Designing a minibinder against a MerR family transcriptional regulator from Periweissella

The chemical problem at this site was to cover a largely helical surface of aromatic, aliphatic and methionine side chains while accommodating the charged groups around it. The starting minibinder, 94 residues long, met that surface mainly with its first and fourth helices.

Target sequence: MEKEPVQYQLFRKIFSAERMVFRIGELSAMTGVSSRQLRYWEQKNYIQAMERGDEQAARSYRFREYARVMGIKYFQDQGYTLSASVKKINEYIDMANFVHVFVKEAIQTIEDYGDHIEIDLGWFDEATQQRLIAVQKDGKVTYKIIER

Starting binder: SKNSQLFEFLHSLLKKVYRELNPDGDNEEGEKILEELRKKYEESNGSMSKEELEKLIDDYFKKILKITGASSGAVSIVKIVIKFYFKIALSFLD

Co-folded model of the target and the binder:
């Protein structure tokens, strides 16, 4: 089976925080929270748009703000006030962000062999030059250790 | 609806994949494919299962990659990314 190393750059770009950004209309459609409500939440500093060099540039939101909006909505549906819902999600948002960053940073290379995919997850033990490789085949994931 | 929100998330993701693969080019062909995807979703009138939605997104993801000249390897890699975000969106909607 033939390696496809150029495709790894596509993964890194798409998974990049700079590419996983949303305009307010997209965020509204994805979350079911109206743009009017989202603008109000931003005004109250409950969610944050990305920094802009020009104050009149269109607002963008990182993926973590999508997660935050969904969390606020979830706790409001549980009966919490808006401010209490914001406080609740802020207790969890760092873990959600950690998982996203972990996935992005843990994956070093992706090689497609046609009948399976191998994912280099980095050093298993750097002192012995051992790498941890995830092997995905037929919807299942196994692991192997190799020396490099 | 939950399916509608999930669809909008995945549709936005496919749009970002296309724009990344076609940064300098004419967006017309990709936009037609993305519009066709939306029409097919809307024809279901909200009756599409999560598995049917995933299949629909996968089919149109492959179309997007094909018009950009991406290999089968690229299809596999971006499919991993889409499945990851699909599971995250589902966890919020359940």
């Amino acid at each position: 089976m033939e390696k496809e190393p150029v495709q790894y750059q596509l993964f890194r770009k798409i998974f990049s925080a700079e590419r996983m950004v949303f305009r307010i209309g997209e965020l509204s459609a994805m979350t079911g929270v109206s743009s009017r409500q989202l603008r109000y939440w931003e005004q109250k500093n409950y969610i944050q748009a990305m920094e802009r060099g020009d104050e009149q540039a269109a607002r963008s939101y990182r993926f973590r703000e999508y997660a935050r909006v969904m969390g606020i909505k979830y706790f409001q549906d549980q009966g919490y006030t808006l401010s209490a819902s914001v406080k609740k999600i802020n207790e969890y948002i760092d873990m959600a962000n950690f998982v996203h960053v972990f996935v992005k940073e843990a994956i070093q290379t992706i090689e497609d062999y046609g009948d399976h995919i191998e994912i280099d997850l980095g050093w298993f033990d750097e002192a012995t030059q051992q790498r941890l490789i995830a092997v995905q085949k037929d919807g299942k994931v196994t692991y192997k250790i190799i020396e490099r | 609806s939950k399916n509608s929100q999930l669809f909008e998330f995945l549709h936005s993701l496919l749009k970002k994949v296309y724009r990344e693969l076609n940064p300098d080019g004419d967006n017309e062909e990709g936009e037609k494919i993305l519009e066709e995807l939306r029409k097919k979703y809307e024809e279901s009138n909200g009756s599409m299962s999560k598995e049917e939605l995933e299949k629909l997104i996968d089919d149109y993801f492959k179309k997007i990659l094909k018009i950009t000249g991406a290999s089968s390897g690229a299809v596999s890699i971006v499919k991993i990314v889409i499945k990851f975000y699909f599971k995250i969106a589902l966890s919020f909607l359940d």

All structures and effects on binding described here came from computation, not from experiment. Each round was compared with the parent, meaning the best design up to that point.

Round 1. For F to I at position 92, in the binder's fourth helix, predicted binding to the target was lower. The phenylalanine had lain against target Y66, A67 and M70, whereas isoleucine reached only A67. Binder Q5 also lost its hydrogen bond to target K73. The shorter, branched side chain probably covered too little of this hydrophobic patch, and F92 stayed.

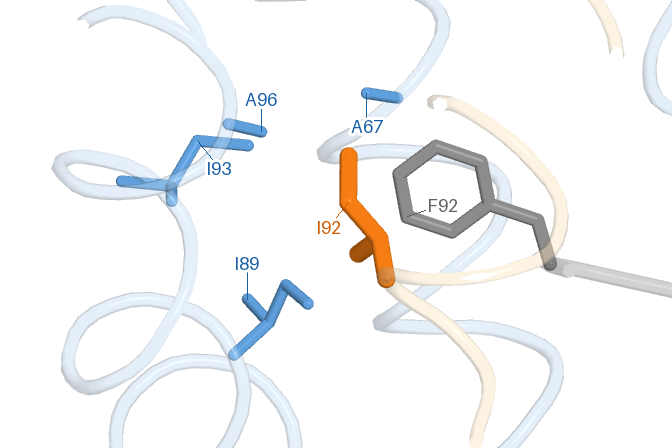
F to I at position 92 is shown near target A67, I89, I93 and A96, with the old binder laid onto the new pose, the old side chain gray, the new one orange and target residues blue. These views use one predicted model apiece and draw its polar contacts as dashes; the text counts only contacts that most of the models share.

Round 2. With L to F at position 13, in the first helix, the variant was predicted to bind about as strongly as the parent. Both side chains rested on target M20, so the ring found no new partner, and binder F92 slipped away from target Y66. The extra bulk seemed tolerated but brought no benefit, and L13 was retained.

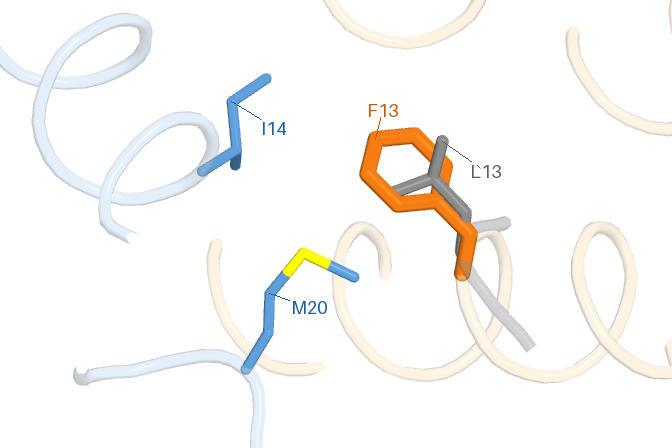
L to F at position 13 is shown with target I14 and M20.

Round 3. The binder with S to I at position 12, in the first helix, was predicted to outbind the parent. Serine had made a hydrogen bond to target E26, while isoleucine packed against F22, E26 and M30. Binder L13 also reached target F22, although binder E8 left target M30 and binder L21 left target L10. Covering the nonpolar surface around E26 was apparently worth more than an exposed hydrogen bond competing with water. This variant became the parent.

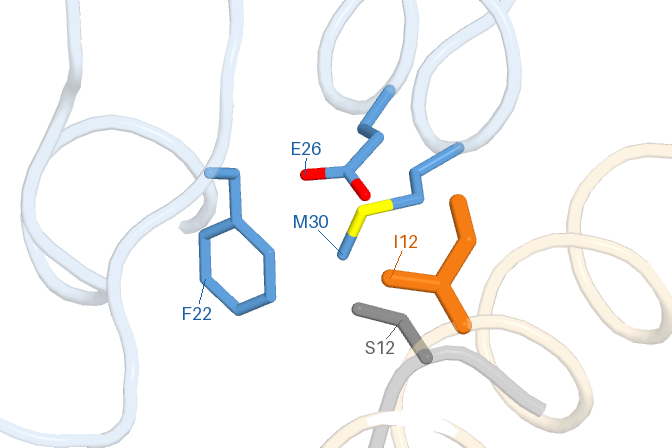
S to I at position 12 is shown with target F22, E26 and M30.

Round 4. Modelled binding after V to I at position 17, also in the first helix, was weaker. Valine had sat against target I14, but the larger isoleucine only grazed it. Binder L13 lost contact with target F22, and the salt bridge from binder E20 to target K13 disappeared. The added carbon may have disturbed the seating of the helix, and the swap was dropped.

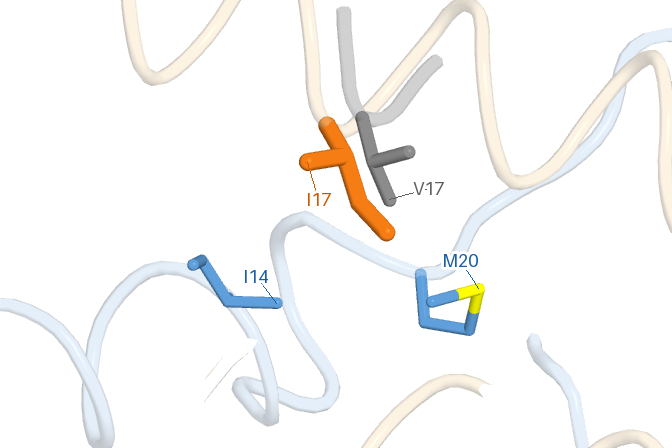
V to I at position 17 is shown with target I14 and M20.

Round 5. With F to M at position 92, predicted affinity was lower than the parent's. Methionine kept the ring's contacts with target A67 and M70 and added Y66, so the contacts alone did not explain the decline. Together with round 1, this suggested that the patch preferred a broad, rigid ring to a branched or flexible chain. F92 again stayed.

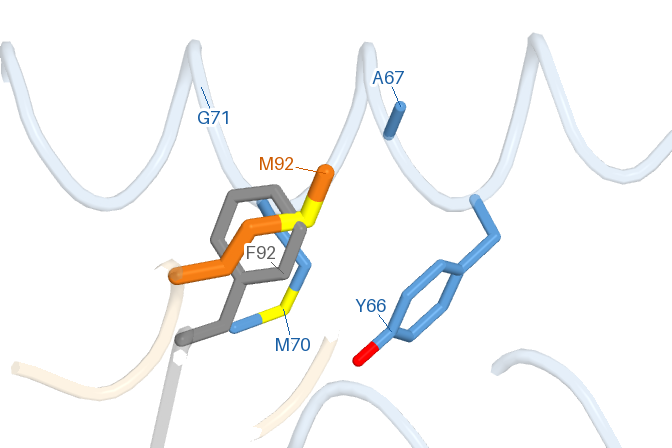
F to M at position 92 is shown with target Y66, A67, M70 and G71.

Round 6. Applied to the parent, Q to K at position 5, early in the first helix, strongly disfavored binding in the model. Both residues packed on target M30, T31 and G32, but glutamine had hydrogen-bonded to target K73, and lysine put a positive charge beside it instead. Repulsion was the likely cause, and a new contact between binder Y85 and target H100 did not make up for it. Q5 was kept.

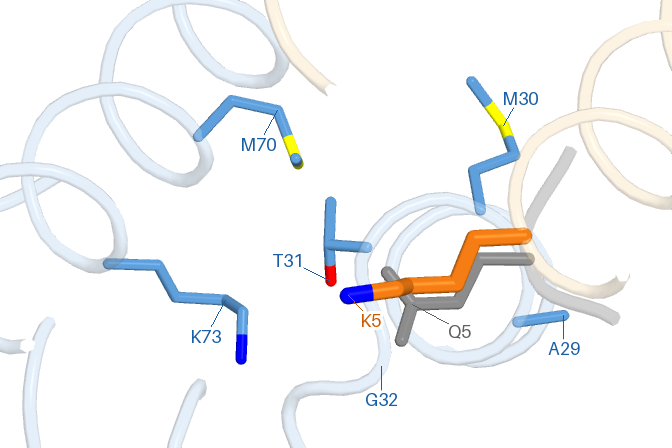
Q to K at position 5 is shown with target A29, M30, T31, G32, M70 and K73.

Round 7. For A to M at position 89, in the fourth helix, computed binding was much lower. Alanine had only brushed target Y66, while methionine packed on Y66 and M70. Elsewhere, the salt bridges from binder K16 to target E26 and from binder E20 to target K13 were lost, as was the contact of binder V81 with target I14. The long side chain may have acted as a wedge, gaining local contact while shifting the rest of the interface. The swap was discarded.

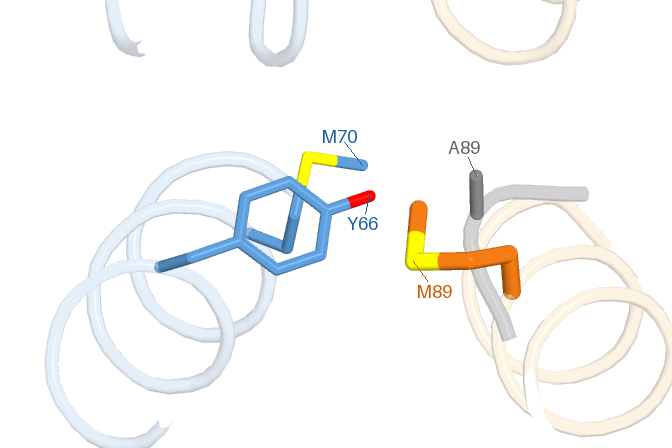
A to M at position 89 is shown with target Y66 and M70.

Round 8. The variant with K to F at position 16, in the first helix, was predicted to bind more strongly than the parent. Lysine had packed on target F22, formed a salt bridge with E26 and hydrogen-bonded to the V21 backbone. Phenylalanine gave these up and settled against target I14, A17, R19 and M20, where a helix runs into a loop. Binder Y85 gained target A17 and binder E8 regained target M30, while binder Q5 lost its bond to target K73 and binder L13 left target F22. Burying a ring in this largely nonpolar niche plausibly outweighed the lost polar interactions, and F16 was carried forward.

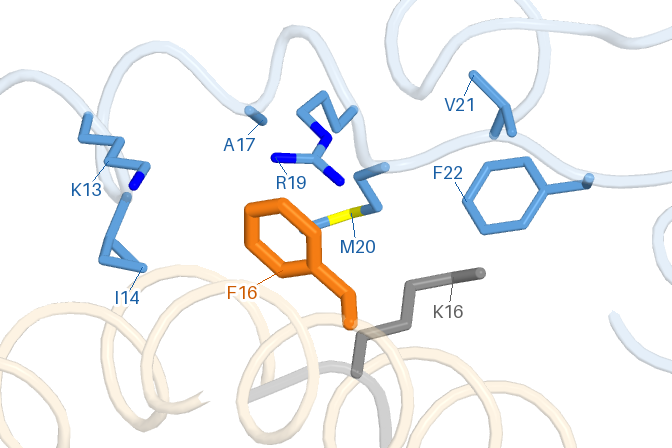
K to F at position 16 is shown with target K13, I14, A17, R19, M20, V21 and F22.

Round 9. The binder with K to P at position 50, in the third helix, roughly matched the parent in predicted binding. Neither residue made lasting contact with the target, which probably explained why so different a side chain mattered so little. The parent was unchanged.

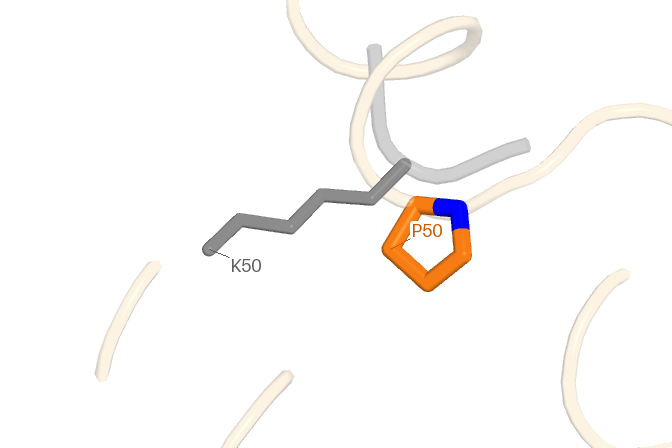
K to P at position 50 is shown, with no target residue close enough to draw.

Round 10. Predicted binding after S to I at position 76 and I to Y at position 88, both in the fourth helix, was weaker. Isoleucine packed on target D112, which serine had only skimmed, and tyrosine kept the contact with target F63 while adding A67. Shielding a carboxylate from water could have been costly, as could crowding by the ring, but the paired swaps left the cause unresolved. Neither was kept.

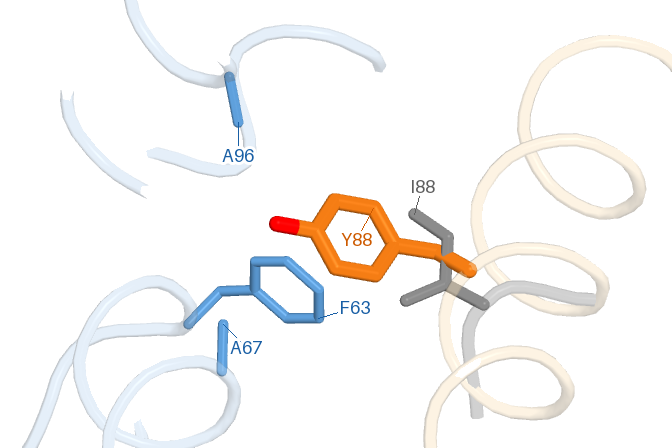
I to Y at position 88 is shown with target F63, A67 and A96.

Round 11. With F to P at position 9 and F to Y at position 16, both in the first helix, expected affinity was lower than the parent's. Proline still touched target M30 and Y66 but no longer F63. Tyrosine preserved the packing of F16 and added a hydrogen bond to the target I14 backbone, while binder Q5 regained target K73 and left M30. Proline, which disrupts helices, was the more plausible culprit, but tyrosine was not tried alone. Both swaps were dropped.

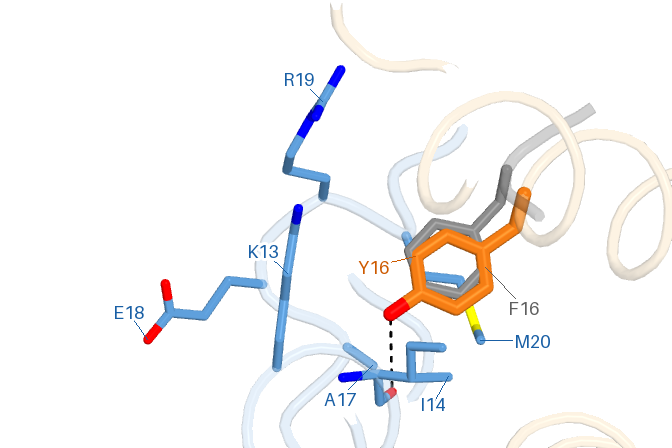
F to Y at position 16 is shown with target K13, I14, A17, E18, R19 and M20.

Round 12. Applied to the parent, I to Y at position 77, in the fourth helix, heavily disfavored computed binding. Isoleucine had nestled against target Q7, L10 and F11. Tyrosine kept F11 but reached toward T109 and I110, hydrogen-bonding to the Q108 backbone, and binder F16 and Y85 both lost target A17. The ring was perhaps too long for the space that isoleucine filled, and I77 remained.

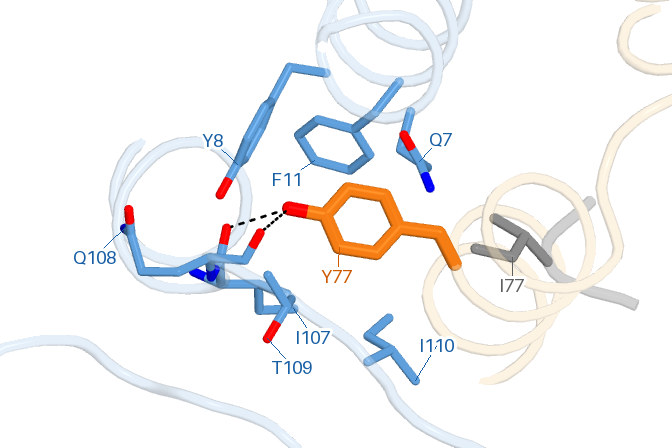
I to Y at position 77 is shown with target Q7, Y8, F11, I107, Q108, T109 and I110.

Round 13. For E to D at position 20, in the first helix, together with I to A at position 77, predicted binding was far lower. Glutamate had formed salt bridges with target K13 and R19, but the shorter aspartate kept only the one to R19. Alanine lost the packing on target L10 and F11 and only grazed Q7 and I110. Binder F16 also shifted from target I14, A17 and R19 toward F22, while binder K15 paired with target E26 and binder Q5 with target K73. Either shortening could have loosened the interface, and neither was carried forward.

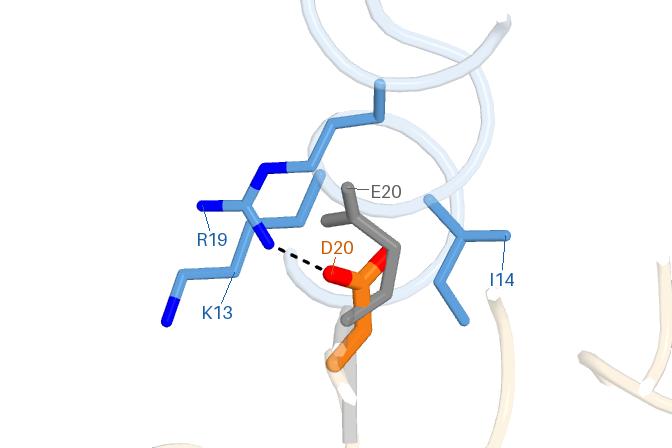
E to D at position 20 is shown with target K13, I14 and R19.

Round 14. With F to L at position 16, the variant was predicted to bind less strongly than the parent. Leucine held on to target M20 but not I14, A17 or R19, and binder I88 lost target F63. Hydrophobicity alone was seemingly not enough in this niche, which appeared to need the breadth of a ring. F16 stayed.

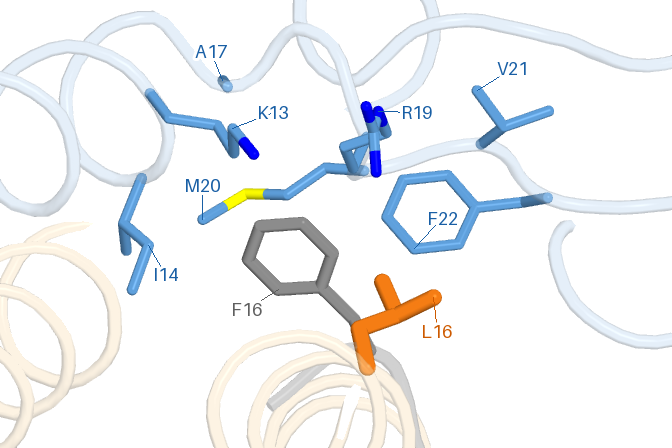
F to L at position 16 is shown with target K13, I14, A17, R19, M20, V21 and F22.

Round 15. The binder with P to E at position 23, in the loop after the first helix, and V to T at position 75, in the fourth helix, outbound the parent in the model. Proline had made no persistent contact, whereas glutamate formed a salt bridge with target K13. Position 75 had no stable target partner as either valine or threonine. The new charge pair offered a reasonable explanation, but neither swap was isolated. Both were kept.

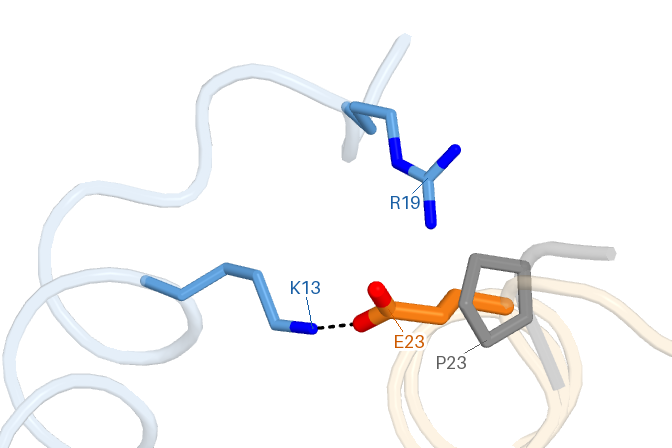
P to E at position 23 is shown with target K13 and R19.

The design from round 15 was the best overall, with a confidently modelled interface and far better predicted binding than the start. It carried S to I at position 12, K to F at position 16, P to E at position 23 and V to T at position 75.

Final binder: SKNSQLFEFLHILLKFVYRELNEDGDNEEGEKILEELRKKYEESNGSMSKEELEKLIDDYFKKILKITGASSGATSIVKIVIKFYFKIALSFLD

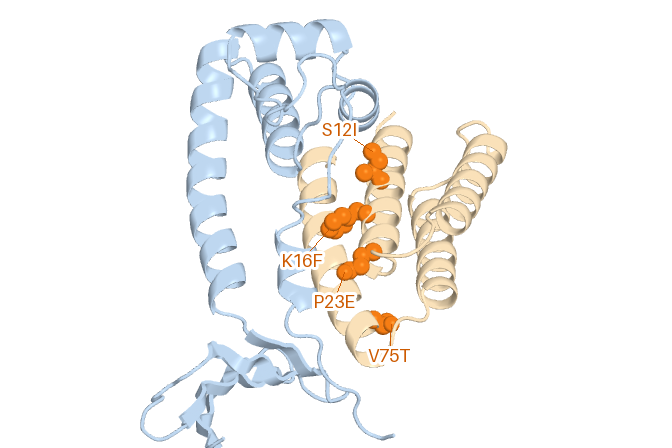
The whole final complex is shown with the target pale blue, the binder pale orange and the side chains that differ from the start as orange spheres.

The predictions favored a hydrophobic binder face with closely fitted side chains. On the first helix, that meant isoleucine at 12 over target F22 and M30, a ring at 16 against target I14, A17, R19 and M20, and valine over isoleucine at 17. On the fourth, it meant isoleucine at 77 against target L10 and F11, a small residue at 89 beside target Y66, and phenylalanine at 92 on target A67 and M70. Binder F9, V81, F84 and Y85 completed this face, although none was varied alone.

At the rim, the predictions favored neutral glutamine over lysine at 5, near target K73. The best design also set glutamates at 20 and 23 against the basic patch of target K13 and R19, though their individual contributions were untested. The changes to avoid were like charge near target K73, extra bulk at binder positions 17, 77 or 89, and loss of the rings at 16 or 92. An added contact or hydrogen bond was no guarantee of better predicted binding, especially when contacts elsewhere gave way.